Student: Which surface of the target does this binder cover?

Tutor: The target is phosphoribosylglycinamide formyltransferase, and the nanobody covers a helix near the start of the chain, the loop after it, and parts of the C-terminal region. All structures and outcomes here come from computation, not measurement.

Student: These are the starting sequences, numbered sequentially along each chain rather than by an antibody scheme.

Target: MPHPIMFSDDDPLLAKVRKVALGFPEAFEKVSHGRPAFFVSKMFVMYGGSVRPQTKGADYVQYPRSIMVKVDESDRRALEQDRRFFYPAYLGPSGWLGLDLAATKKVDWNEVTELIDASYRLVAPRKLLLRLDEA

Starting nanobody: QVQLVESGGGLVQAGGSLRLSCAASRSTSSFFTVGWYRQAPGKQRELVADIYSAGSTFYADSVKGRFTIARDNAKNTAYLQMNSLKPEDTAVYYCNALIFSGGFKNLWGQGTQVTVSS

Structure prediction before any mutation:
């Protein structure tokens, strides 16, 4: 079943996420499950996510202005203790975390860039990683 | 240190054209995403256009159809062709680039003035 569109192209946070994610070698965007998703062959960022409710029958908690990234196991424990991060439905078991970009008044775009880089490095072909490391 | 050097600004009559250039100071630096922001007096800096690694682009609604962004990766240079200029386009234009040079760096140029007279 197609998902409804869950984002606006007018979203200024999405514009900045695109700026970072689409800068990576061979990165491209497509809509996946109604959300902007960024791929290099496999997905490495999705804009927007949700959390499974604690109470059966309750609605999923939505984070429409967030990024979901795959995180290395060594970083995951520290990130899970940060209030801005959430354990996303569906992707959480696969090693993904969400960062709520609306949790603070000012987004740390250096931090966001490093998170996206780390996720890209977990999924991208070795050939492209060698290009990044040669810089 | 890598620096961004902008050129091509100036004074032009409404309806005219200008071409902005943005070059990295070192030939070995590669742009990830590069583009332009602009800031008019008393206003916040706004995104005008970006060009991404694979060549896709973004344009602000206010400039769509009039401005074209392009990049020459061999020269580490980006260009903004500005046609059908309006007085509302008057601003300082800033090049902005994400690069990887011993780590990620988000670089800004010093800005170039574009003034469009009525």
């Amino acid at each position: 079943m197609p998902h409804p569109i869950m984002f606006s192209d007018d979203d200024p946070l999405l514009a900045k996420v695109r700026k970072v994610a689409l800068g990576f070698p061979e990165a491209f965007e497509k809509v996946s499950h109604g959300r902007p998703a960024f791929f290099v062959s496999k997905m490495f960022v999705m804009y927007g996510g949700s959390v499974r409710p604690q109470t059966k029958g309750a609605d999923y908690v939505q984070y429409p202005r967030s990024i979901m990234v795959k995180v290395d196991e060594s970083d995951r424990r520290a990130l899970e203790q940060d209030r801005r991060f959430f354990y996303p439905a569906y992707l959480g078991p696969s090693g993904w975390l969400g960062l709520d970009l609306a949790a603070t008044k000012k987004v740390d775009w250096n931090e966001v860039t490093e998170l996206i880089d780390a996720s890209y490095r977990l999924v991208a072909p070795r050939k492209l990683l060698l290009r990044l490391d040669e810089a | 240190q890598v620096q961004l050097v902008e050129s091509g600004g100036g004074l032009v009559q409404a309806g005219g054209s200008l071409r902005l250039s943005c070059a990295a100071s070192r030939s070995t630096s590669s742009f990830f995403t590069v583009g332009w922001y602009r800031q008019a007096p008393g206003k916040q800096r706004e995104l005008v256009a970006d060009i991404y690694s694979a060549g896709s682009t973004f344009y602000a609604d206010s400039v769509k159809g009039r401005f074209t962004i392009a990049r020459d990766n061999a020269k580490n240079t980006a260009y903004l062709q500005m046609n059908s200029l309006k007085p509302e386009d008057t601003a300082v234009y800033y090049c902005n680039a994400l690069i990887f040079s011993g780590g990620f760096k988000n670089l800004w140029g010093q800005g170039t003035q574009v003034t469009v007279s009525s």

The starting nanobody is our template. Its T33, in CDR1, rests against the target's K19 and hydrogen-bonds to the backbone of K19 and G23. What does T33D do?

Tutor: It is predicted to destabilize the complex severely, and no reliable binding mode emerges. Aspartate might seem a good partner for lysine, but it probably puts a charge against backbone carbonyls, which it cannot donate hydrogen bonds to.

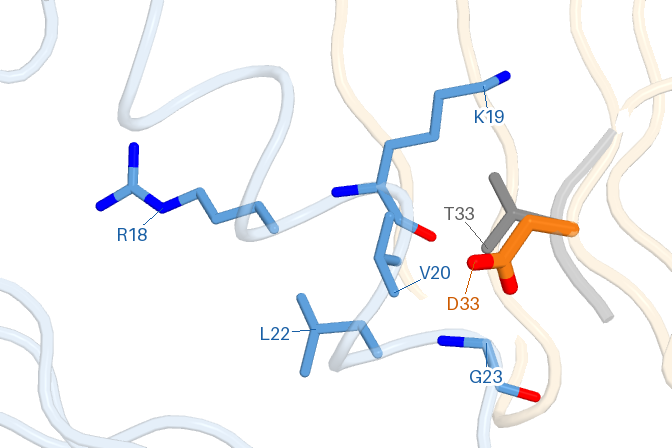
T33D laid onto the template's pose near target K19 and G23, with the old side chain gray, the new one orange and target residues blue. Only one of the repeated predictions is pictured each time, with dashes for its possible hydrogen bonds; the text counts only contacts that most of the models share.

Student: What about T33W with F104L? The binder's F104, in CDR3, contacts target F24, T113 and D117.

Tutor: This variant is a far poorer predicted binder, with no trustworthy placement. Tryptophan may crowd the helix while leucine covers less surface, but the effects cannot be separated.

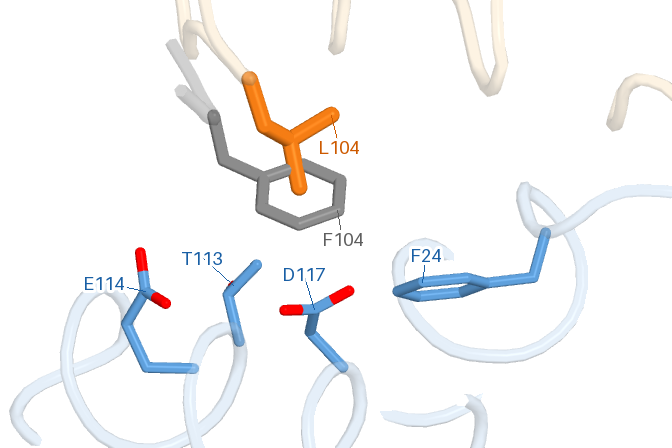
F104L laid onto the template's pose beside target F24, T113 and D117.

Student: And T33Y with F32D? F32, also in CDR1, lies against target G23, F24 and L132.

Tutor: The pair is predicted to destabilize the complex greatly, leaving its geometry uncertain. A charge beside nonpolar residues could be costly, as could a ring at 33.

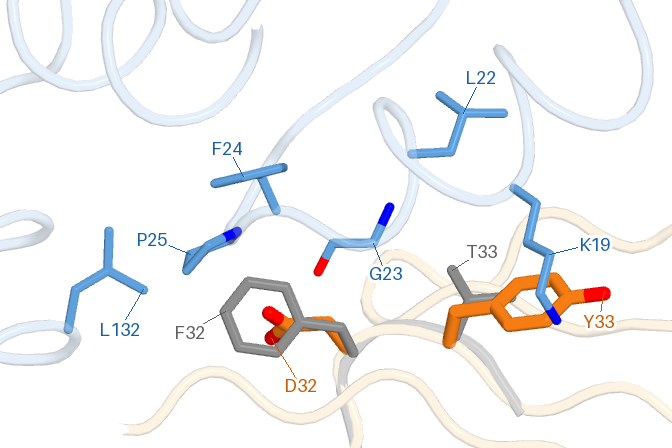
T33Y and F32D laid onto the template's pose near target K19, G23, F24 and L132.

Student: In CDR2, S53 touches target G23 and makes a backbone-to-backbone hydrogen bond with L22. How does S53K fare?

Tutor: It is a much poorer predicted binder and finds no convincing pose. Lysine has the same backbone groups, so I suspect its long side chain fits badly where the chains come so close.

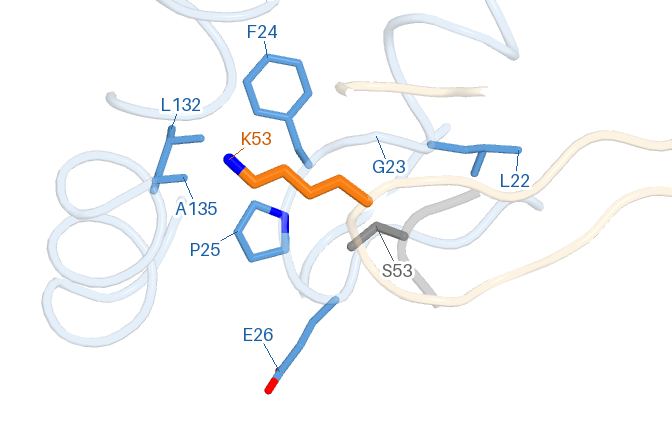
S53K beside target L22, G23 and the loop through E26.

Student: The binder's D50 forms a salt bridge with target K19, and its Y52 leans on L22. What happens with D50M and Y52G?

Tutor: Together they are predicted to destabilize the complex sharply, with no dependable docking. Methionine cannot pair with the lysine's charge, and glycine has no side chain to cover the leucine. Either loss could matter.

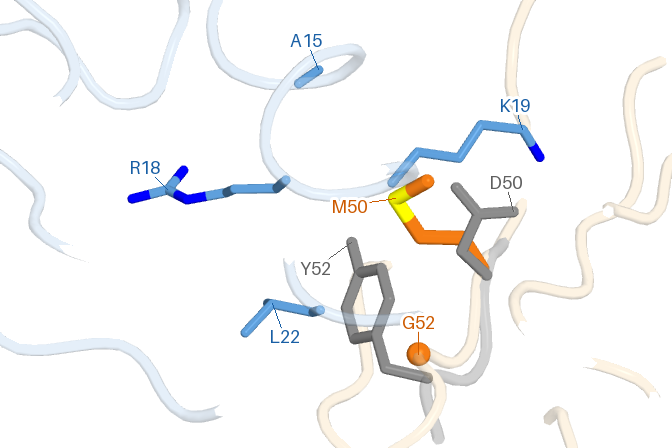
D50M and Y52G laid onto the template's pose near target K19 and L22.

Student: Suppose F32V and Y52W replace the rings that meet target G23 and L22.

Tutor: That gives a far poorer predicted binder whose position is unresolved. Both sites stay hydrophobic, so hydrophobicity alone seems insufficient; shape may count at one or both.

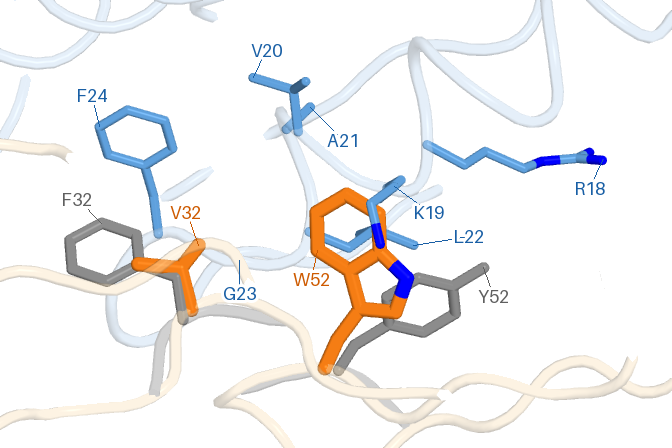
F32V and Y52W laid onto the template's pose along target R18 to F24.

Student: What about T33S and Y52E, at the residues touching target K19 and L22?

Tutor: A large destabilization is predicted, again without a credible pose. Serine keeps a hydroxyl, whereas glutamate is an unlikely cover for leucine. That makes Y52E my suspect, though it isn't tested alone.

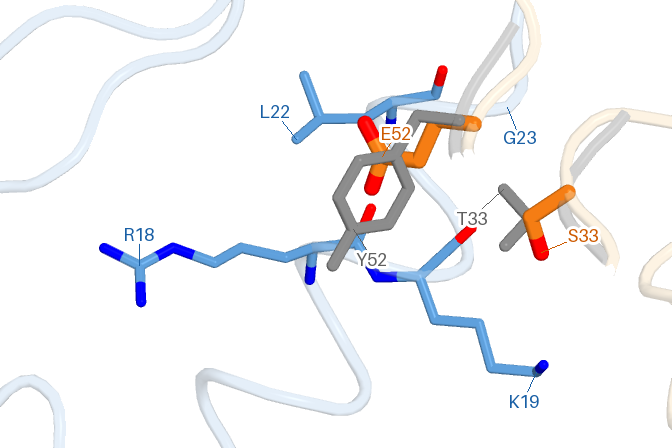
T33S and Y52E laid onto the template's pose near target K19, L22 and G23.

Student: Back at S53, beside target L22 and G23, what does S53L give?

Tutor: A much poorer predicted binder, which cannot be placed reliably. Since uncharged leucine fares like lysine, limited room is a likelier explanation than charge.

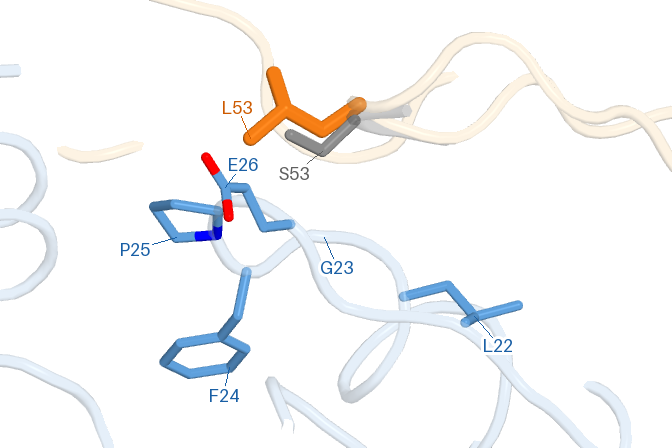
S53L beside target L22, G23 and F24.

Student: And F32G with Y52R, changing the contacts with target F24 and L22?

Tutor: They are predicted to destabilize the complex heavily, and no clear arrangement appears. Glycine may loosen CDR1, and arginine brings positive charge toward target R18 and K19.

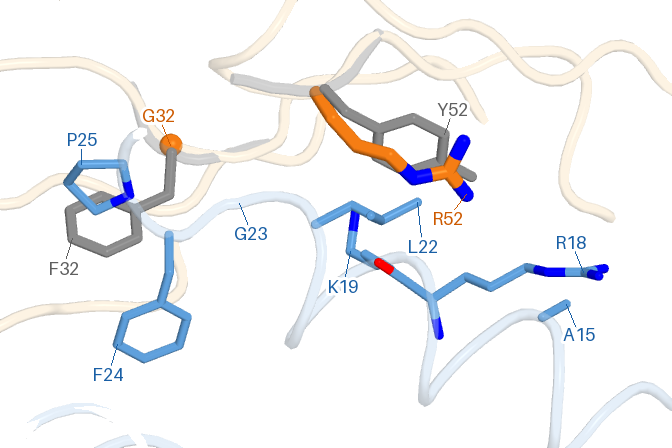
F32G and Y52R laid onto the template's pose near target R18, K19, L22 and F24.

Student: At those same positions, how do F32W and Y52S do?

Tutor: This too is a far poorer predicted binder with an uncertain pose. Serine probably leaves target L22 exposed, and tryptophan may be oversized. Every variant replacing Y52 so far fares badly, but each carries a second substitution.

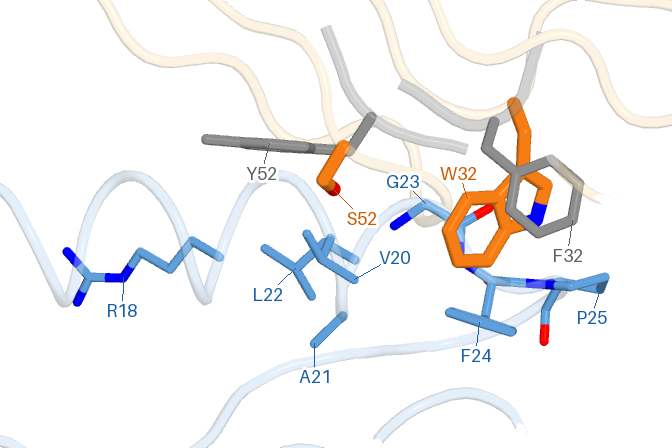
F32W and Y52S laid onto the template's pose near target L22, G23 and F24.

Student: F100, in CDR3, touches target A135. What does F100Y do?

Tutor: It is predicted to destabilize the complex, plainly though less drastically. The nanobody adopts a different pose, with Y100 against target E114. The added hydroxyl may favor more polar surroundings.

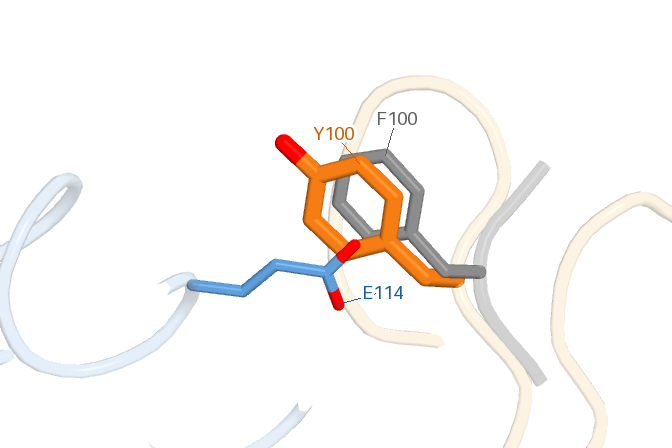
F100Y near target E114, with the old binder laid onto the new pose.

Student: What about F32N with T33A? The old pair touches target K19, G23, F24 and L132.

Tutor: This is a better predicted binder, and it becomes the template. The pose shifts: N32 sits against G23 and hydrogen-bonds to its backbone, while A33 still touches K19. Binder D50, Y52 and F58 gain packing against target K19, R18 and D9 respectively, while F104 loses F24 and D117. Smaller side chains in CDR1 may let CDR2 settle closer, though neither substitution can be credited alone.

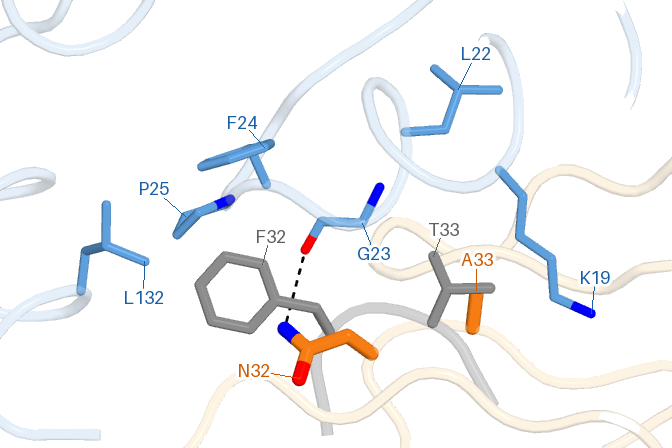
F32N and T33A beside target K19, G23, F24 and L132.

Student: In this template, CDR3's L98 lies against target K19 and V20. What about L98I?

Tutor: It is predicted to stabilize the complex and is carried forward. I98 touches the same residues, so the contacts don't explain the gain. Its branch nearer the backbone may simply fit better.

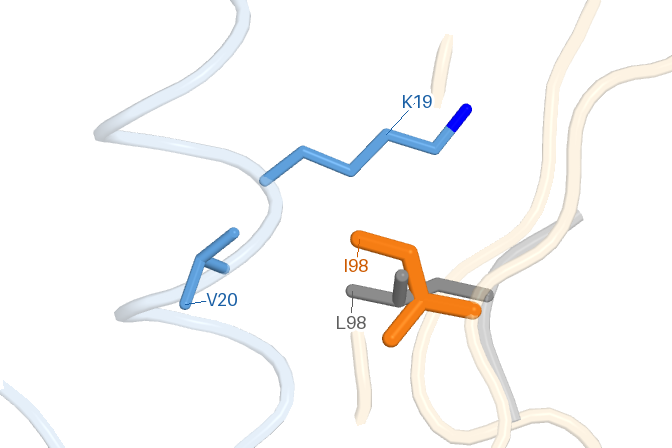
L98I against target K19 and V20.

Student: Binder F58 now contacts target D9, and F104 contacts T113 and, once more, F24. What do F58Y and F104Y bring?

Tutor: Predicted stability is essentially unchanged, so the template stays. Y58 only grazes D9 and R18, while Y104 keeps T113 and trades F24 for N110. Both substitutions may be neutral, or their effects may cancel.

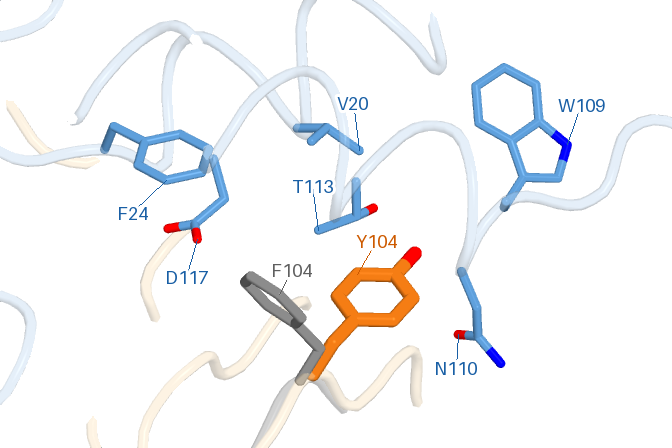
F104Y among target F24, N110 and T113.

Student: S53 still bonds to the backbone of target L22 and touches G23. How does S53G fare?

Tutor: It is a far poorer predicted binder. The backbone hydrogen bond survives, but the packing against G23 is lost, and glycine may make the loop too flexible. Taken with lysine and leucine, this suggests the site needs a side chain, but a small one.

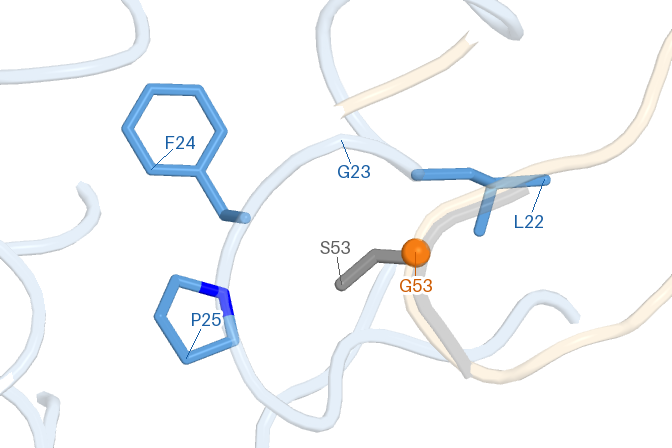
S53G beside target L22 and G23.

Student: What about F104Y with N106E? F104 meets target F24 and T113, while N106, also in CDR3, has no lasting target contact.

Tutor: The pair is predicted to stabilize the complex and becomes the template. Y104 lies against W109, N110 and T113, and E106 forms a salt bridge with K16. Binder A54 also gains contact with target E26, and F100 with V20 and T113. The new charge pair is a plausible cause, since F104Y brought no net gain alongside F58Y, but N106E is never tested alone.

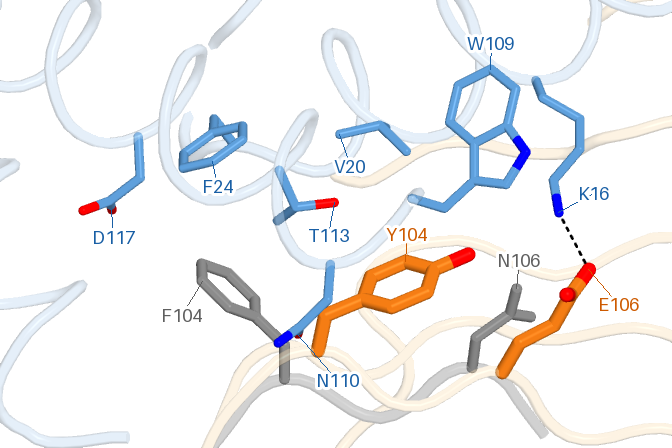
F104Y and N106E near target K16, W109, N110 and T113.

Student: Which design is best overall?

Tutor: That one, carrying F32N, T33A, L98I, F104Y and N106E. It is a far better predicted binder than the start, and its interface is modelled with confidence.

Final nanobody: QVQLVESGGGLVQAGGSLRLSCAASRSTSSFNAVGWYRQAPGKQRELVADIYSAGSTFYADSVKGRFTIARDNAKNTAYLQMNSLKPEDTAVYYCNAIIFSGGYKELWGQGTQVTVSS

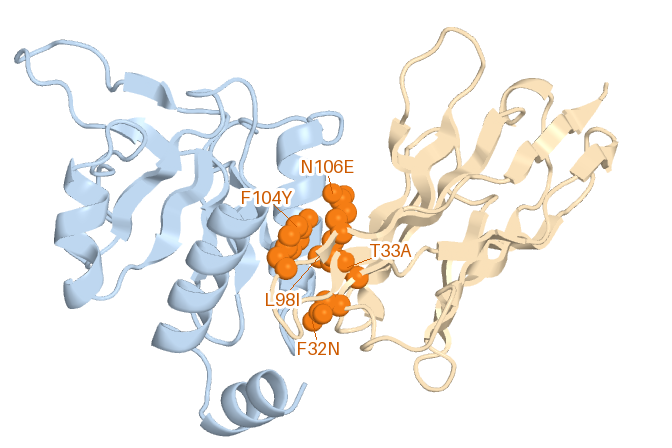
The whole final complex, with the target pale blue, the binder pale orange and side chains that differ from the start as orange spheres.

Student: So what does this target want from a binder?

Tutor: The predictions favor surrounding target K19, with an acid at binder position 50, a hydrogen-bonding asparagine at 96, and packing from A33, Y52 and I98. They favor a second acid, at 106, facing target K16.

Where the target's helix ends, at L22 and G23, they favor compact residues: serine at 53, and asparagine at 32 paired with alanine at 33. Rings suit the flanks, with Y52 over target R18 and L22, F100 over V20, F24 and T113, and Y104 by W109 and N110.

They disfavor aspartate at 33, lysine, leucine or glycine at 53, and tyrosine at 100. Bulk at 33 and replacing D50 or Y52 also look risky, although that evidence comes only from paired substitutions.